The target is a DUF6984 domain-containing protein from Gammaproteobacteria.

Target sequence: MHLLFILEFKHMKDLRSPSQTENAILNILASHEFPGNIEIKNQLNNCKVRTIDKDGSIEIKINADKKRANVKERIPVEAKLETDTYPIYFLLHVIDGYAVELEVYKADSSGYDHINKIENLSKLHVFA

Starting nanobody binder, numbered sequentially like the target: EVQLVESGGGLVQAGGSLRLSCVASGIDIDTSRLAWYRQPPGNERDWVATIYQRHLDYADSVKGRFTVSRDNAKNTLYLQMNSLEPEDTATYYCWDGYSNIWGQGTLVTVSS

Structure prediction before any mutation:
Amino acid sequence: MHLLFILEFKHMKDLRSPSQTENAILNILASHEFPGNIEIKNQLNNCKVRTIDKDGSIEIKINADKKRANVKERIPVEAKLETDTYPIYFLLHVIDGYAVELEVYKADSSGYDHINKIENLSKLHVFA
Amino acid sequence: EVQLVESGGGLVQAGGSLRLSCVASGIDIDTSRLAWYRQPPGNERDWVATIYQRHLDYADSVKGRFTVSRDNAKNTLYLQMNSLEPEDTATYYCWDGYSNIWGQGTLVTVSS
Repeated sequence: MHLLFILEFKHMKDLRSPSQTENAILNILASHEFPGNIEIKNQLNNCKVRTIDKDGSIEIKINADKKRANVKERIPVEAKLETDTYPIYFLLHVIDGYAVELEVYKADSSGYDHINKIENLSKLHVFA
Repeated sequence: EVQLVESGGGLVQAGGSLRLSCVASGIDIDTSRLAWYRQPPGNERDWVATIYQRHLDYADSVKGRFTVSRDNAKNTLYLQMNSLEPEDTATYYCWDGYSNIWGQGTLVTVSS
């Protein structure tokens, strides 16, 4: 066996369970009232995720046994977090009735890893 | 290919107004995260404002004086600048946050 085969890792599907903070944010968003939110909340239970950018945006993979949600809006729910400087936004993307991404960005494009630096989730303001 | 072209800069007296335009191609103004930045002479580029989805956010130094808007039919982003101060003197840039593409900039000079 060549040592090179052992060192060539497949980087596909570095999926993981959401962190405690990621789960809390997703649950806050899906608990807000919007058409289809109950199905979305069900989908997010035991989902898998992957971080996709420096700000902490995550791709979401829903288990195959979960029901499609009747959600028409691409972004049916979002949250805003005020900071000492400028706000951070969290946008839940839904495509074809399945949650697919939590997008995270700061208004002034400063900083990185915003999702893991949140000290108090009660300060999130949720919009539908 | 994403392209952003700013215009509308010029010389204006303090207290005056200008409207800057940023014409976009290769992106949809309505769905893109777009921002205005400015670079004062001899200084670093500073964030001015962002428009994305339903959100409009302004730097504290311009809040209440500057307004971002867009015209989807013309695929154009605007920056309305009122009550201009000499400290607003800068080259103003339009930026697309997804593609990380900048315009060429337009110079605004505010005389005292």

Every structure and outcome described here comes from computer prediction rather than measurement.

What does Y52F+D57E do to the starting binder? In its CDR2 loop, Y52 packs against target L91, E103 and Y105 and hydrogen-bonds to E103, while D57 lies against target Y89 and A107 and hydrogen-bonds to Y89. The variant ranks far lower, with no reliable placement on the target. Phenylalanine lacks the bonding hydroxyl and glutamate lengthens the acid's reach, so either could be responsible.

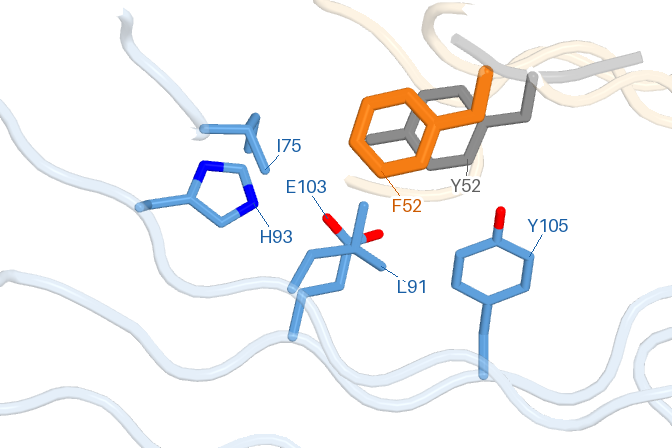
Y52F near target L91, E103 and Y105, with the old side chain gray, the new one orange and target residues blue. Here and below, any dashes link polar atoms that lie close in one sampled model; the text goes by what most predictions agree on, which may be fewer bonds.

How does T50I+D57N compare with the start? T50, also in CDR2, hydrogen-bonds to the backbone of target A107, and D57 to target Y89. Predicted binding is much weaker, and the binding position is uncertain. Isoleucine cannot supply threonine's hydroxyl, and asparagine removes a charge; both may matter.

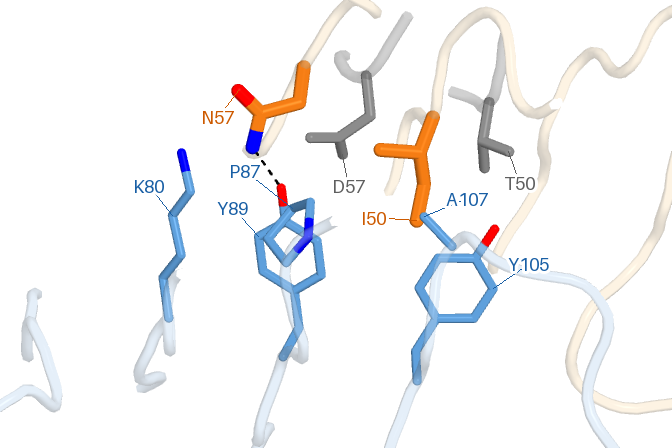
T50I+D57N beside target Y89 and A107.

What if the pair is T50I+A59F? T50 holds that same backbone bond, while A59 in CDR2 only grazes target Y86. This trial also ranks far lower and gives no dependable complex. The missing hydroxyl is a shared suspect, though a large ring at 59 might also crowd the interface.

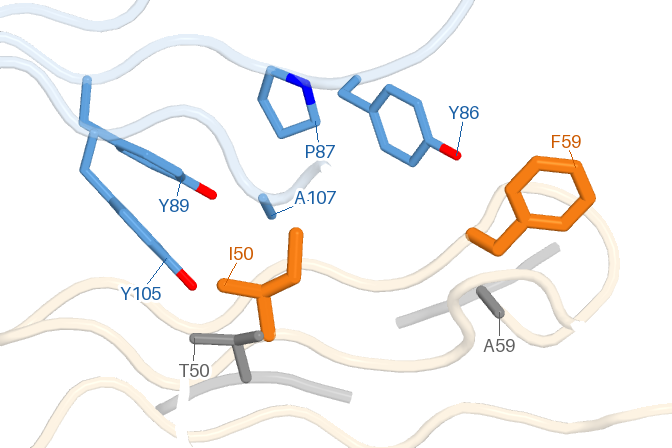
T50I+A59F near target Y86, Y89 and A107.

What follows from R33Y+Y52F? R33 in CDR1 rests against target Y105, as does Y52 with its bond to target E103. The modelled interaction gets much weaker. The binder moves to another surface, where Y33 meets target A24, N27 and I28, and F52 meets target I28 and S31. Losing a charge and a hydroxyl may make the original site less favorable.

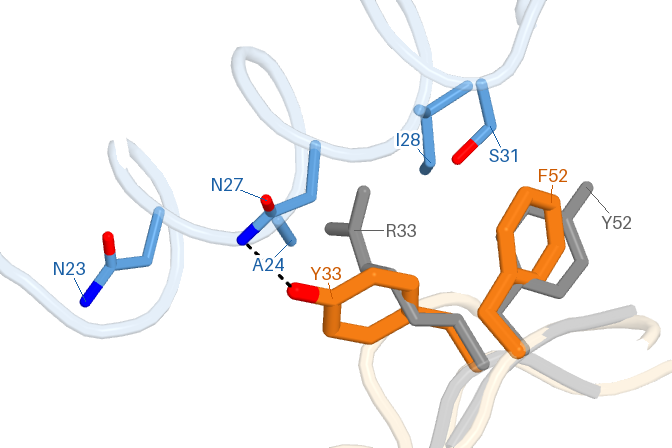
R33Y+Y52F with target A24, N27, I28 and S31, the two binders superimposed.

How does H55N+Y98F fare? H55 in CDR2 hydrogen-bonds to target E78 and packs against it and target Y89; Y98 in CDR3 has no consistent contact. The variant ranks higher and becomes the current lead. N55 keeps the bond to E78 and the packing on Y89, F98 brushes target E103, and binder D57 gains contact with target P87. A compact amide may fit better than a ring at 55, but the credit cannot be divided.

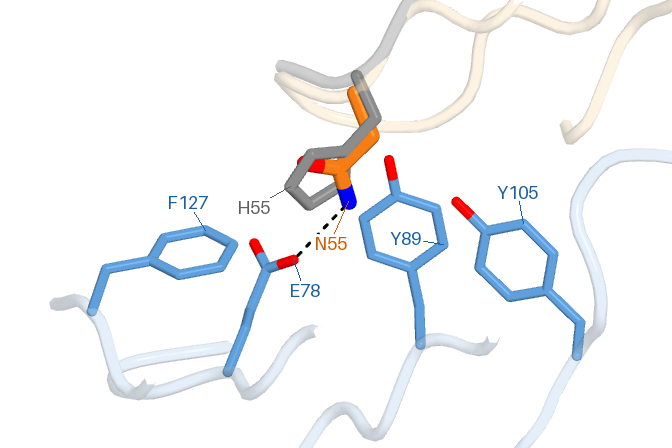
H55N among target E78, Y89, Y105 and F127.

What does T50I+Q53D do to this new lead? T50 bonds to the backbone of target A107, and Q53 in CDR2 leans on target I75. Predicted binding weakens sharply, with no convincing arrangement of the pair. Besides the lost hydroxyl, a charge beside nonpolar I75 could be costly.

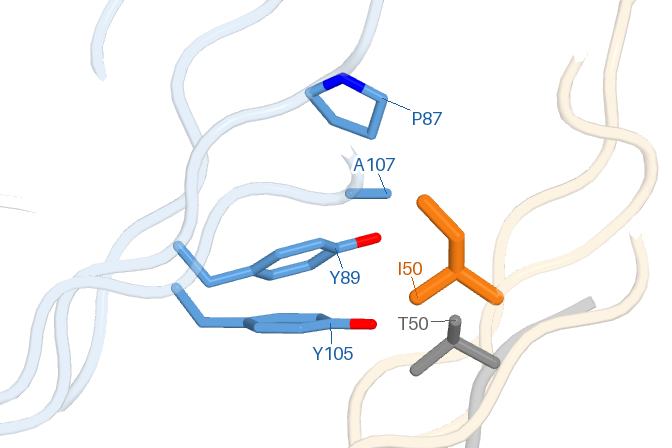
T50I near target Y89, Y105 and A107.

What happens with Y52F+D57L? Y52 bonds to target E103, while D57 bonds to target Y89 and packs against it and target P87 and A107. The design ranks far below the current lead and cannot be placed reliably. Neither new side chain can hydrogen-bond, which probably leaves polar target groups without partners.

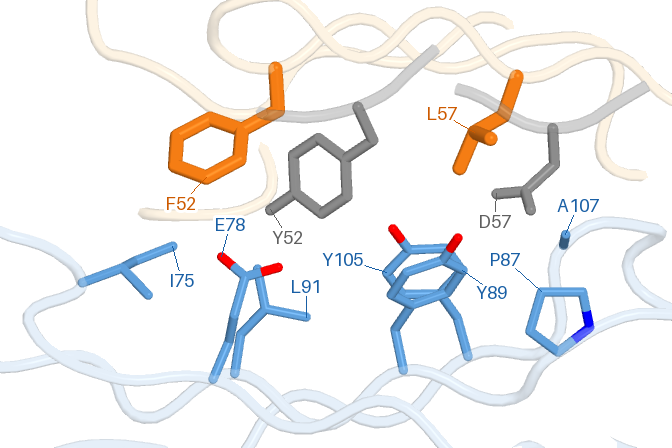
Y52F+D57L near target P87, Y89, L91 and Y105.

Where does N55H+F98I rank? N55 bonds to target E78 and touches target Y89, and F98 lightly meets target E103. It ranks much lower. The restored H55 still bonds to E78 and reaches target F127, but I98 finds no lasting contact. Binder Y52 also loses target L91, and binder D57 loses target P87. The pair may subtly shift how CDR2 sits.

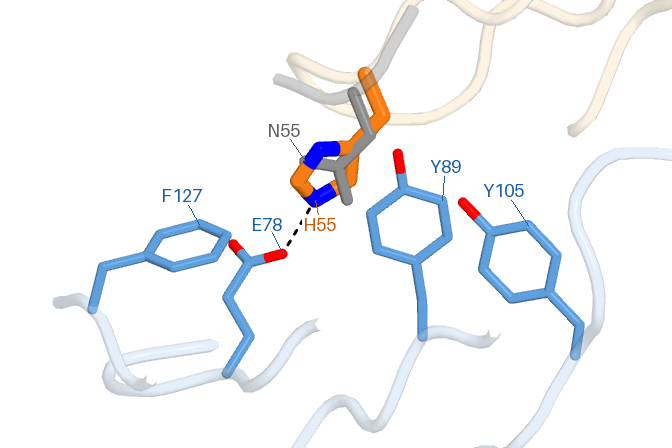
N55H among target E78, Y89, Y105 and F127.

What is the effect of R33K+Y58H? In the current lead, R33 packs against target Y105 and hydrogen-bonds to target S109, while Y58 in CDR2 skims target Y86. The ranking is essentially unchanged, so the lead stays. K33 keeps the packing without the bond, and H58 remains peripheral. Binder N55 gains a bond to target Y105 as binder D57 leaves target P87. Lysine's long, positive side chain seems an adequate stand-in for arginine.

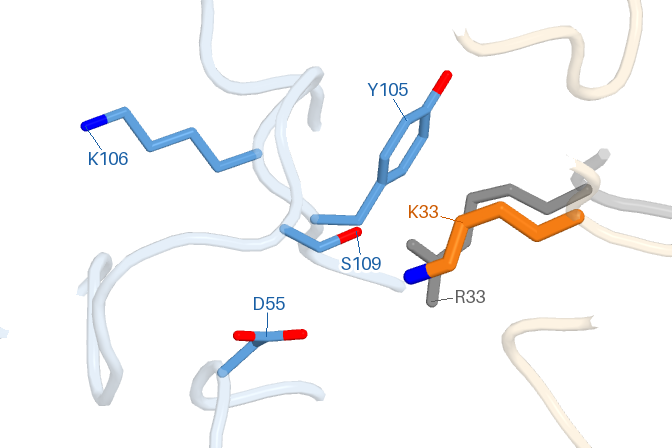
R33K beside target Y105 and S109.

And R33F+Y58I, at the same positions? R33 contacts target Y105 and S109, and Y58 sits at the edge of target Y86. This variant is predicted to bind much more weakly. The binder relocates, with F33 against target A24, N27 and I28 and the backbone of I58 bonded to target N45. Both trials with a ring at 33 bring it to this patch, suggesting that aromatics there favor a competing site.

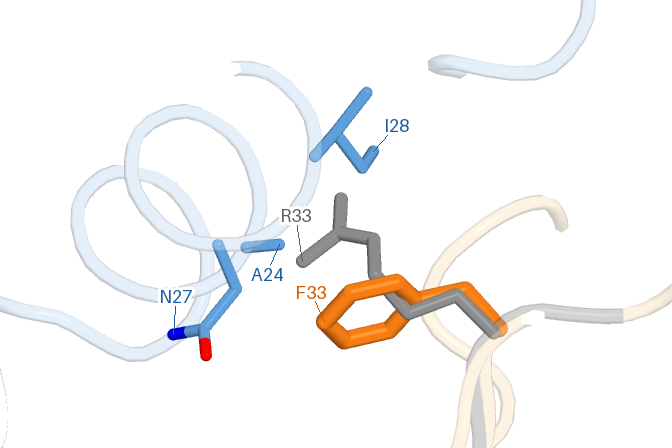
R33F with target A24, N27 and I28, the two binders superimposed.

What comes of R54L+F98D? R54 in CDR2 forms a salt bridge with target E78, packs against target F127 and bonds to the backbone of target A128; F98 just reaches target E103. The modelled interaction gets far weaker, and its geometry is unresolved. Leucine cannot form the salt bridge, and aspartate near E103 could add repulsion.

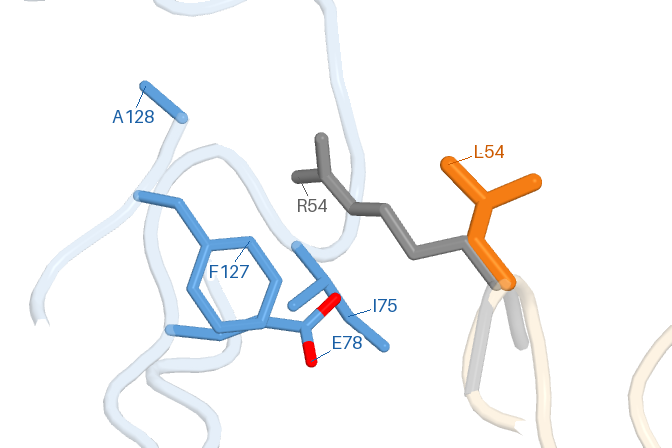
R54L overlaid on the current lead, near target E78, F127 and A128.

How does the binder respond to R33Q+Q53T? R33 meets target Y105 and S109, and Q53 meets target I75. It ranks far lower, without a trustworthy binding position. Glutamine lacks the charge that arginine and lysine share, and threonine has less reach than the glutamine it replaces; either may contribute.

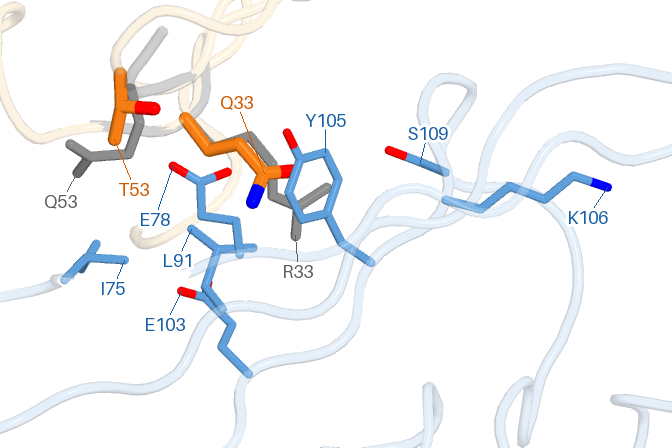
R33Q+Q53T overlaid on the current lead, near target I75, Y105 and S109.

What does D57T+A59V bring? D57 sits against target P87, Y89 and A107, bonding to Y89, while A59 hardly reaches target Y86. Predicted binding is much weaker. T57 keeps the bond and the P87 and A107 contacts but stops packing against Y89, and V59 now packs against Y86. These modest changes do not readily explain so large a drop.

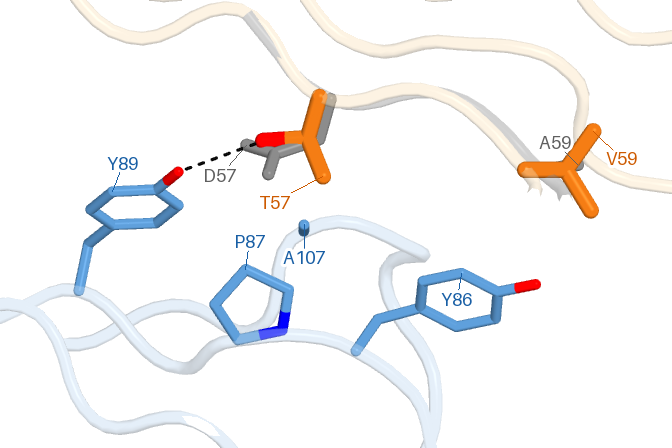
D57T+A59V beside target Y86, P87, Y89 and A107.

How does R54G+A59P turn out? R54 links target E78, F127 and A128, and A59 lies at the fringe of target Y86. The variant falls far down the ranking, and no clear complex emerges. Glycine removes the whole charged side chain, while proline may distort the binder's backbone.

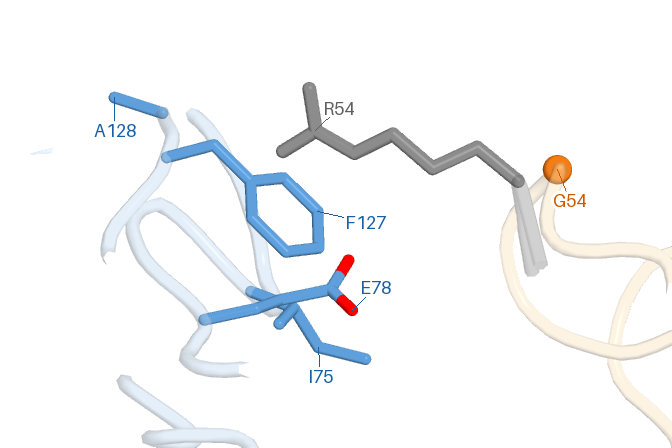
R54G overlaid on the current lead, near target E78, F127 and A128.

What about N55W+D57M? N55 and D57 both touch target Y89, and they hydrogen-bond to target E78 and Y89 respectively. The modelled interaction weakens greatly, leaving the binder's position in doubt. Larger, greasier side chains probably suit this polar cluster poorly.

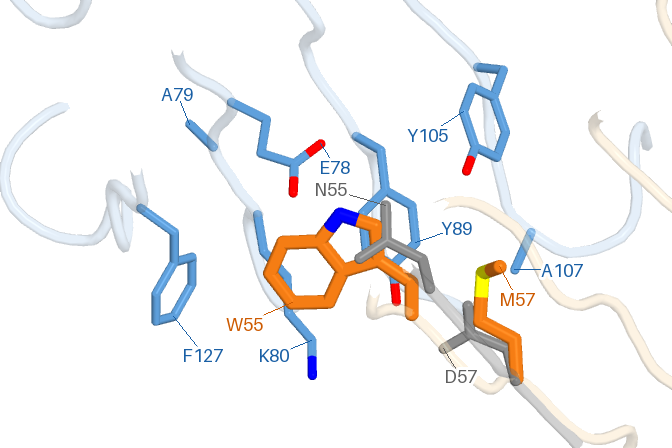
N55W+D57M near target E78, Y89, Y105 and A107.

What changes with Y52W+A59G? Y52 spans target L91, E103 and Y105, and A59 is in slight contact with target Y86. The design ranks much lower. W52 still bonds to E103 and packs against Y105 but loses L91, and binder D57 loses target P87; G59 still only grazes Y86. Tryptophan's shape may fit less well, or glycine may loosen the backbone.

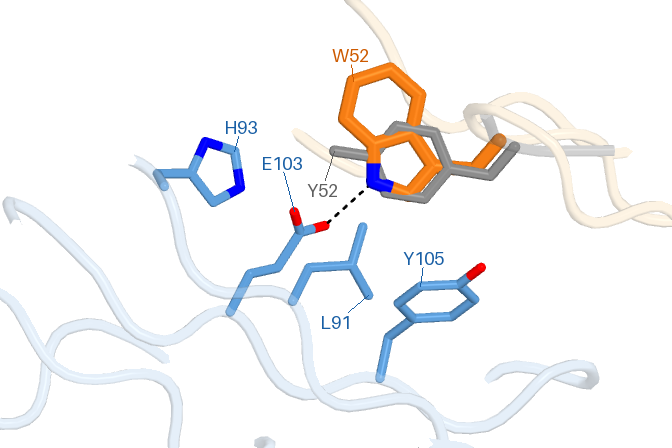
Y52W beside target L91, E103 and Y105.

Where does I29V+Q53L land? I29 in CDR1 makes no steady contact, and Q53 rests on target I75. The variant is predicted to bind more tightly and becomes the current lead. V29 stays off the target, while L53 lightly touches target I75 and L91. Binder N55 gains a bond to target Y105, binder F98 packs against target M1, and binder D57 loses target P87. Leucine may suit its nonpolar neighbors, though neither substitution is tested alone.

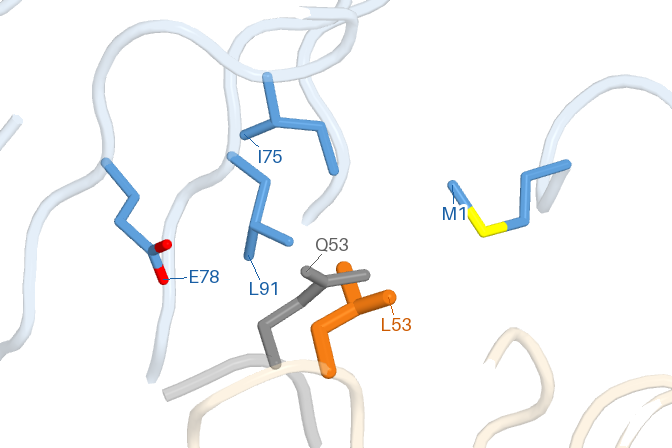
Q53L near target M1, I75, E78 and L91.

This design, carrying I29V+Q53L+H55N+Y98F, is the best overall. It ranks far above the start, and its interface is predicted with confidence.

Final sequence: EVQLVESGGGLVQAGGSLRLSCVASGIDVDTSRLAWYRQPPGNERDWVATIYLRNLDYADSVKGRFTVSRDNAKNTLYLQMNSLEPEDTATYYCWDGFSNIWGQGTLVTVSS

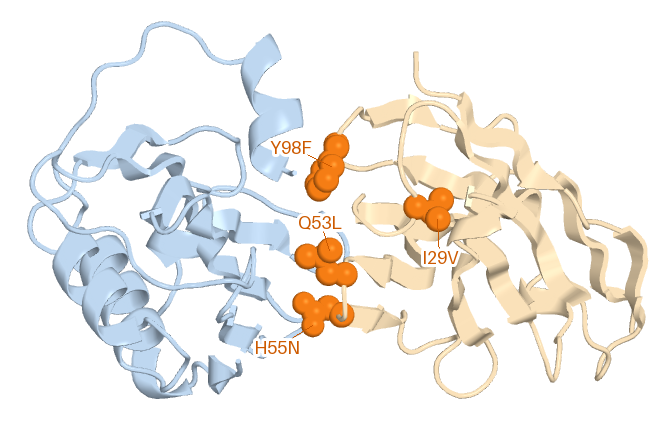
The final complex, with the target pale blue, the binder pale orange and the substituted side chains as orange spheres.

The predictions favor a binder whose CDR2 makes precise polar contacts with the target's strands and an adjoining loop. That means a hydroxyl at T50 for the target A107 backbone, a tyrosine at 52 for target L91, E103 and Y105, and a positive R54 for target E78. It also means a compact amide at 55 for target E78 and Y105, and a short acid at 57 for target Y89.

Around this core, the predictions favor arginine or lysine at binder position 33, leucine at 53, alanine at 59 and phenylalanine at 98, which ends up against target M1, H2 and F5. Binder Y37, W47, D60 and W95 contact the target loops around Y86 and A107 to S109, but are never varied.

The changes to avoid appear to be rings at 33, losing the charge at 54, and replacing the polar groups at 50, 52, 55 or 57 with nonpolar ones. Because every trial pairs substitutions, these preferences remain inferences.